The target is a phage integrase from Roseobacter sp. CCS2, possibly just one domain of it: MREEFEIVATDRARLVYELCLGLGQRIGDILKIRWDHINDGHYDLTQGKTGKFLRIPLTDRLKSYLDTVEKKGLTVITDNVGRPVKYRTIA

The starting design is a 64-residue minibinder: HPSRRELFEELDRVVEEFLELADRMPEGGLSPEAAEGFHIGELARKQREKLERMGELLEEIKAQ

The binder's first and third helices lie against a largely helical site. Helix 1 runs from the target's Phe5 and Glu6, past Arg12 and Val16, to Leu31 and Tyr87, while helix 3 covers the target's Ala13, Tyr17 and Cys20. All structures and outcomes here are computed, and none has been tested by experiment. Each trial changes binder residues in the baseline, the best design so far.

## Trial 1: positions 5 and 36

What does Arg5Leu/Glu36Trp do to binding? Nothing notable; predicted binding holds steady. Neither original residue has a lasting contact. Leu5, in helix 1, only grazes the target's Phe5, which the binder's Phe8 lets go of, and Trp36, in helix 2, stays clear. The baseline stands.

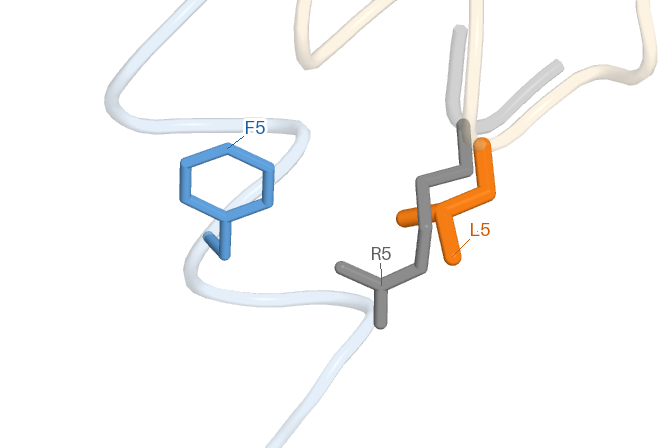
Arg5Leu beside the target's Phe5, with the old side chain gray, the new one orange and target residues blue. In every panel, a dashed line is a polar contact in that particular model; the text follows the consensus of the predictions, so the two can differ.

## Trial 2: positions 4 and 20

Does Arg4Met/Glu20Asp raise affinity, lower it or leave it alone? It lowers predicted affinity sharply, leaving no reliable pose. In the baseline's helix 1, Arg4 forms a salt bridge with the target's Glu6, and Glu20 rests against the target's Tyr87. Methionine lacks the charge and aspartate has less reach, so either could be responsible.

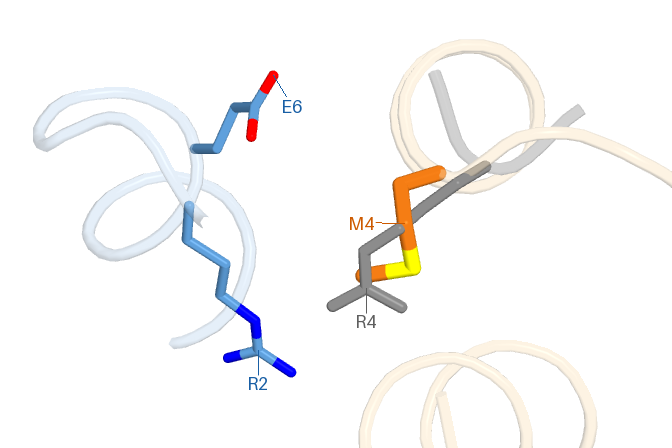
Arg4Met with the target's Arg2 and Glu6.

## Trial 3: positions 8 and 51

Would Phe8Ile/Leu51Ile disrupt binding? No, it enhances predicted binding. Phe8 lay across the target's Phe5, Glu6 and Thr10, whereas Ile8 keeps only Glu6. The binder's Arg5 now forms a salt bridge with that glutamate, and its Glu9 meets the target's Phe5, so the smaller side chain may let its neighbours settle closer. In helix 3, Ile51 retains leucine's contacts with the target's Tyr17 and Cys20. Both changes enter the baseline.

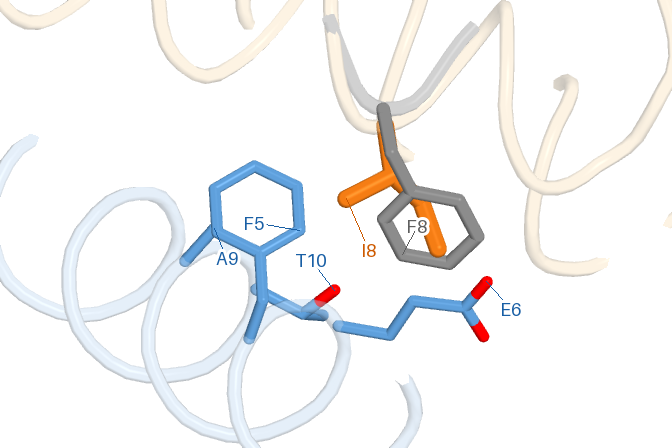
Phe8Ile among the target's Phe5, Glu6, Ala9 and Thr10.

## Trial 4: positions 19 and 20

How does Leu19Gln/Glu20Ile affect binding? It greatly weakens predicted binding, and no convincing complex emerges. Leu19 had nestled against the target's Leu31 and Tyr87, with the binder's Glu20 also on that tyrosine. A polar amide probably suits this oily patch poorly, though the branched isoleucine may hurt too.

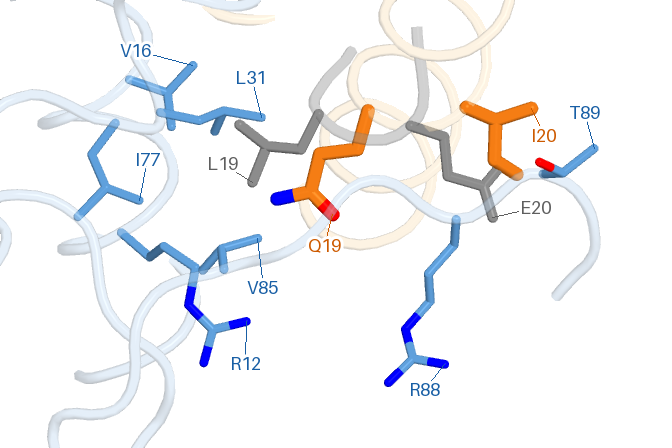
Leu19Gln/Glu20Ile near the target's Arg12, Val16, Leu31 and Ile77.

## Trial 5: positions 8 and 55

Is Ile8Thr/Gly55Phe helpful, harmful or neutral? Very harmful to predicted affinity, with no trustworthy pose. Threonine makes position 8, which lay against the target's Glu6, smaller and more polar. Gly55, in helix 3, already brushed the target's Tyr17, so a phenyl ring there may have nowhere to go.

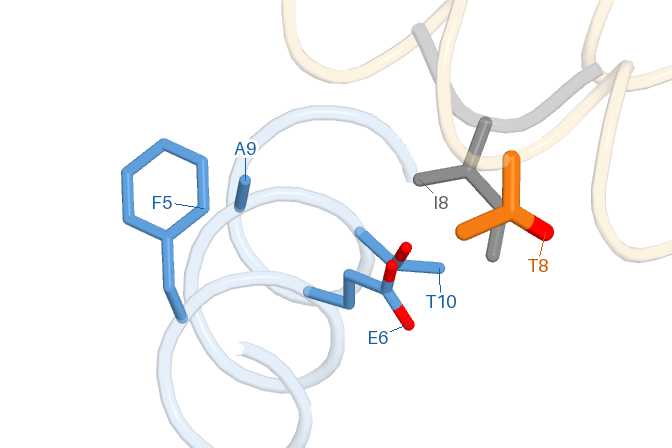
Ile8Thr with the target's Phe5, Glu6, Ala9 and Thr10.

## Trial 6: positions 37 and 58

Would Gly37Asn/Leu58Phe disturb binding? No, binding is predicted to improve. Leu58, in helix 3, touched the target's Ala13 and Tyr17, and the broader Phe58 also reaches Arg14. The binder's Val15 picks up the target's Val16, and its Met25 meets Gly28 and Asp29 on the target. Loop position 37 makes no lasting contact either way, so the ring is the likelier cause, though it isn't tested alone. Both changes are kept.

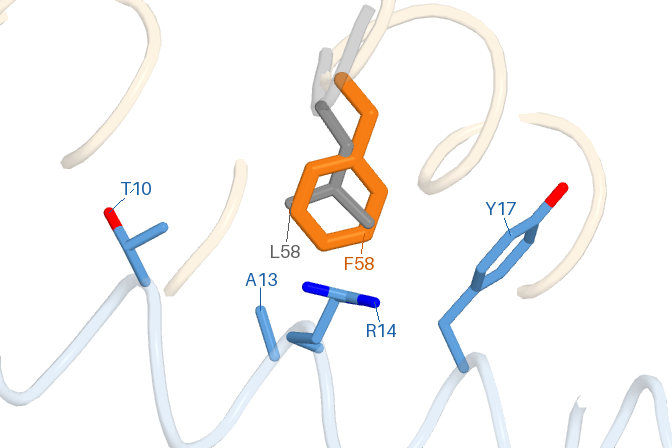
Leu58Phe with the target's Thr10, Ala13, Arg14 and Tyr17.

## Trial 7: positions 16 and 51

What does Glu16Leu/Ile51Leu do to binding? It weakens it substantially in the prediction. Glu16, in helix 1, had a salt bridge to the target's Arg12 and a hydrogen bond to its Tyr87. Leucine can make neither and merely skims the tyrosine. Leu51 still lies on the target's Tyr17 and Cys20, which points to the lost glutamate as the main cost.

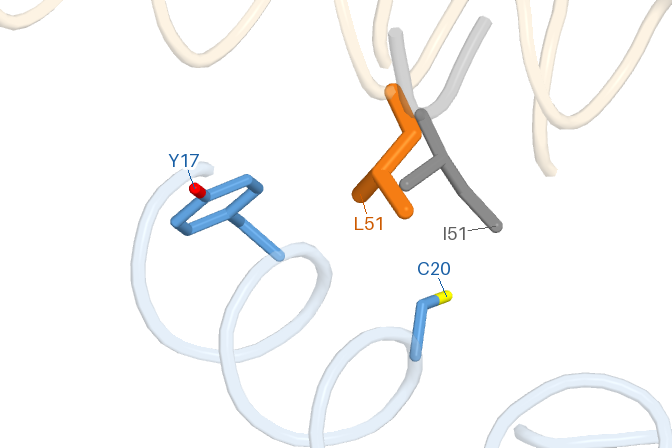
Ile51Leu against the target's Tyr17 and Cys20.

## Trial 8: positions 41 and 47

Does Gly41Val/Gln47Ala enhance affinity, reduce it or neither? It enhances predicted affinity. Both sit in helix 3. Position 41 stays off the target, while 47 trades a faint touch on the target's Gly28 for one on Ile27. The binder's Phe18 and Met25 now reach that isoleucine, and its Glu27 hydrogen-bonds to the backbone of the target's Gly48, although some helix 1 contacts with the target's Arg12 and Tyr87 fade. Trimming glutamine may make room, and valine may reshape the binder. The pair joins the baseline.

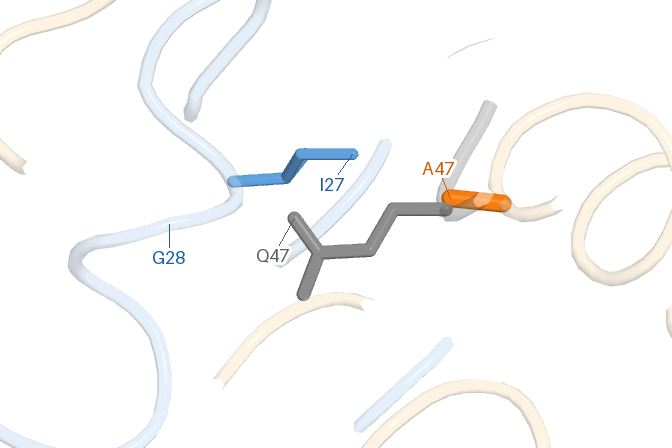
Gln47Ala beside the target's Ile27 and Gly28.

## Trial 9: positions 15 and 30

Would Val15Phe/Leu30Lys disrupt binding? Yes, predicted binding suffers badly, and the pose becomes uncertain. Val15, in helix 1, sat against the target's Ala13 and Val16, where a ring probably cannot fit. The loop residue Leu30 only brushed the target's Gln25, but lysine's part cannot be excluded.

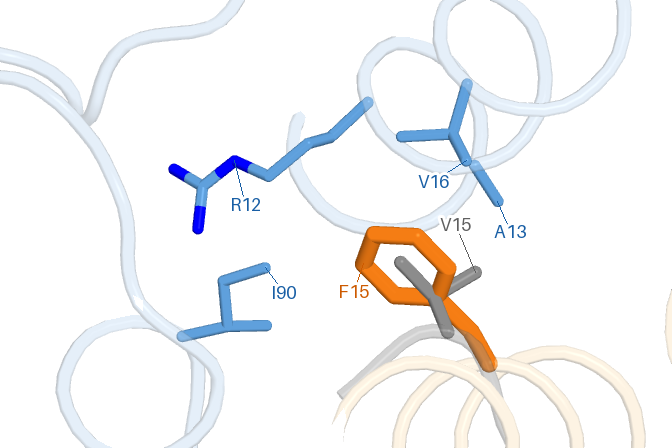
Val15Phe with the target's Arg12, Ala13, Val16 and Ile90.

## Trial 10: positions 11 and 27

What happens with Leu11Tyr/Glu27Arg? Predicted binding weakens drastically, with no dependable pose. Leu11, in helix 1, rested on the target's Ala13, where tyrosine may be too bulky. The loop's Glu27 lay against the target's Gln47 and bonded to its Gly48 backbone, an arrangement that a longer, positive arginine could upset.

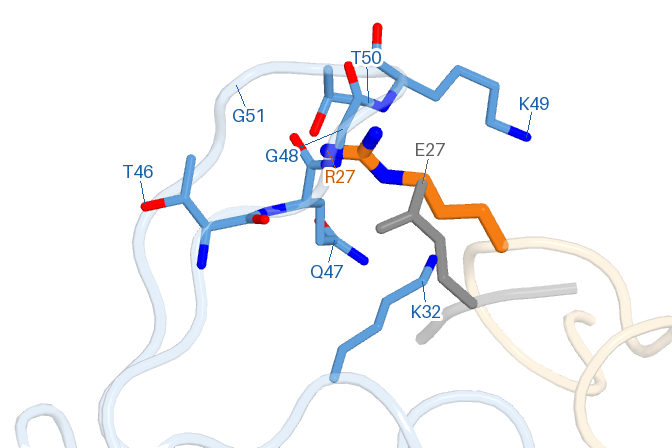
Glu27Arg laid onto the baseline's pose, near the target's Lys32, Gln47, Gly48 and Lys49.

## Trial 11: positions 4 and 22

Is Arg4Glu/Ala22Val a gain, a loss or neutral? A large loss of predicted affinity, without a credible pose. Arg4 by now only grazes the target's Glu6, but glutamate would bring like charges together. Ala22, in helix 1, lightly touched the target's Ile27, Gly28 and Ile30, and valine might crowd them.

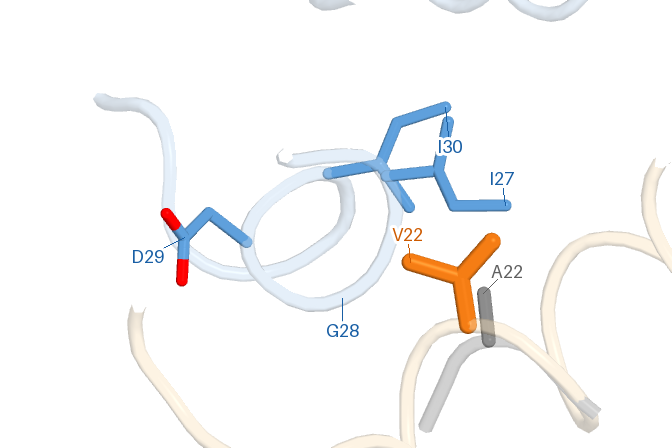
Ala22Val laid onto the baseline's pose, by the target's Ile27, Gly28, Asp29 and Ile30.

## Trial 12: positions 18 and 58

Would Phe18Tyr/Phe58Val disrupt binding? Yes, severely, according to the prediction. Phe18, in helix 1, sat among the target's Val16, Cys20, Ile27 and Ile30. Tyrosine keeps only Cys20 and Ile30, perhaps because its hydroxyl is unwelcome in so nonpolar a pocket. Val58, apparently too short, loses the target's Ala13, Arg14 and Tyr17.

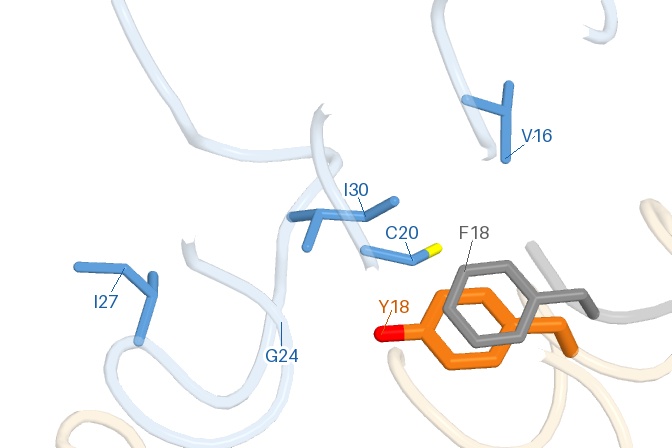
Phe18Tyr among the target's Val16, Cys20, Gly24, Ile27 and Ile30.

## Trial 13: positions 9 and 47

How does Glu9Gly/Ala47Gln affect binding? It is predicted to weaken it greatly. Gly9 gives up glutamate's contact with the target's Phe5 and may loosen helix 1. The restored Gln47 hydrogen-bonds to the target's Gln25, but the binder's Phe18 leaves the target's Ile27, and its Asp23 slips off the target's Leu31 and sits near the like-charged Asp29. The new bond seems not to offset those losses.

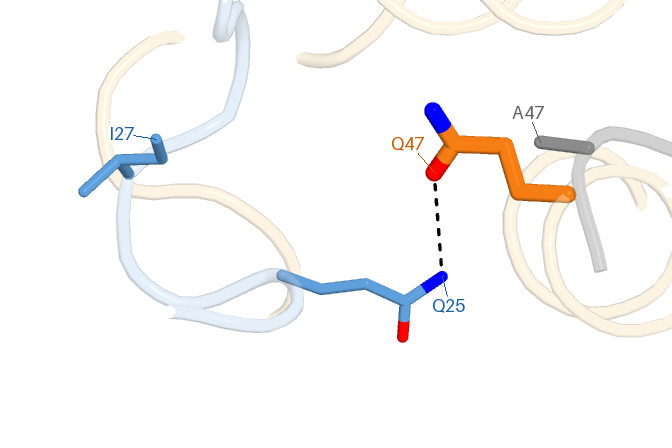
Ala47Gln with the target's Gln25 and Ile27.

## Trial 14: positions 1 and 51

Does His1Met/Ile51Val raise affinity, lower it or neither? Neither; predicted affinity is about the same. The binder's first residue stays off the target, and Val51 keeps isoleucine's contacts with the target's Tyr17 and Cys20, so a slightly smaller aliphatic group appears sufficient. The baseline is unchanged.

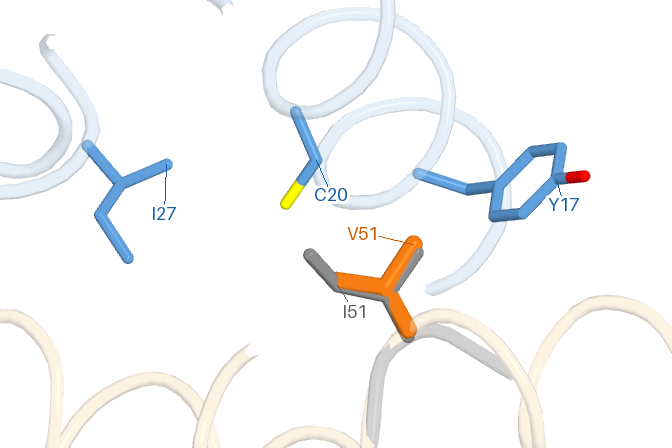
Ile51Val with the target's Tyr17, Cys20 and Ile27.

## Trial 15: positions 11 and 19

Would Leu11Tyr/Leu19Val upset binding? Yes, predicted binding drops steeply, and the binder adopts a different pose. Leu11 had touched the target's Ala13, and Leu19 its Val16, Leu31, Ile77 and Tyr87. Neither replacement holds a lasting contact. Too much bulk at 11, too little reach at 19, or both could explain the shift.

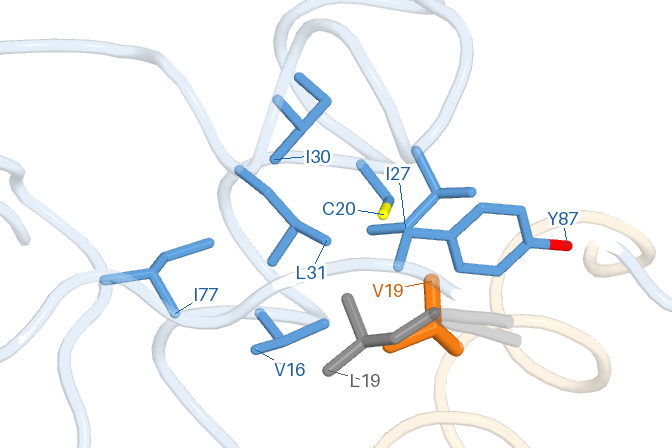
Leu19Val with the target's Val16, Leu31, Ile77 and Tyr87 among the surrounding residues.

## Trial 16: positions 15 and 51

What does Val15Ala/Ile51Trp do to binding? It weakens predicted binding enormously, and no clear pose remains. Alanine may leave a gap where valine met the target's Ala13 and Val16. Tryptophan may overfill the space by the target's Tyr17 and Cys20, which has accepted leucine, isoleucine and valine.

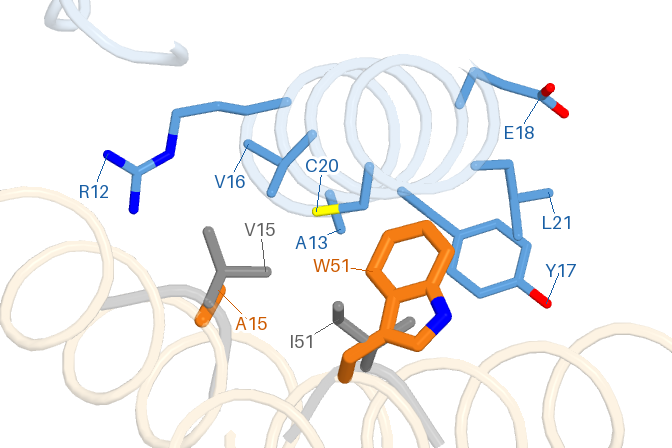
Val15Ala/Ile51Trp laid onto the baseline's pose, near the target's Ala13, Val16, Tyr17 and Cys20.

## Trial 17: positions 11 and 16

Is Leu11Val/Glu16Tyr helpful, harmful or neutral? Strongly harmful to predicted affinity. Val11 preserves the contact with the target's Ala13. Tyr16 leans on the target's Tyr87 but loses both the hydrogen bond to it and the salt bridge to the target's Arg12. As in trial 7, the missing carboxylate is the likeliest explanation.

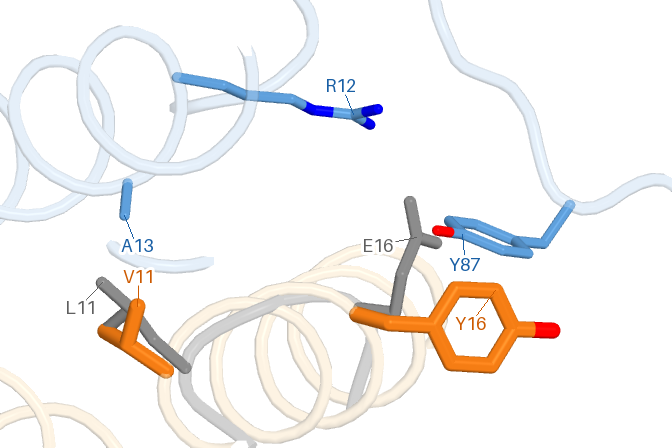
Leu11Val/Glu16Tyr with the target's Arg12, Ala13 and Tyr87.

## What this target wants

The best design comes from trial 8 and carries Phe8Ile/Gly37Asn/Gly41Val/Gln47Ala/Leu51Ile/Leu58Phe. Its modelled interface is confident, and its predicted binding is far better than the starting design's.

Its sequence is: HPSRRELIEELDRVVEEFLELADRMPEGGLSPEAAENFHIVELARKAREKIERMGELFEEIKAQ

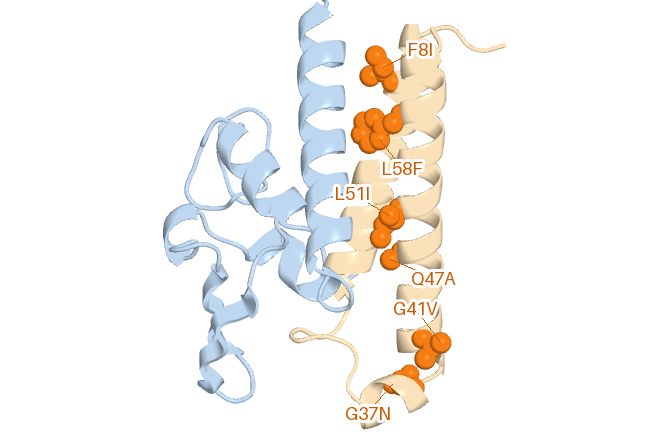
The final complex, with the target pale blue, the binder pale orange and side chains that differ from the start as orange spheres.

Because changes came in pairs, preferences at single positions are inferences. The predictions favor a closely fitted nonpolar core. In helix 1, that means Val15 on the target's Ala13 and Val16, Phe18 in its Val16, Cys20, Ile27 and Ile30 pocket, and Leu19 reaching its Leu31, Ile77 and Tyr87. In helix 3, they favor a modest aliphatic residue at 51, with Met54 and Phe58 completing the cover around the target's Tyr17. Isoleucine at binder position 8 and alanine at 47 appear to leave room for neighbouring contacts.

Around that core, the predictions favor acidic binder side chains: Glu16 for the target's Arg12 and Tyr87, Asp12 for the same arginine, and Glu27 for the target's Gly48 backbone. The binder's Arg4 and Glu20 also look worth keeping. The things to avoid are extra bulk at binder positions 11, 15, 22, 51 and 55, shorter side chains at 9, 15, 19 and 58, added polarity at 8, 18 and 19, and loss of the negative charge at 16.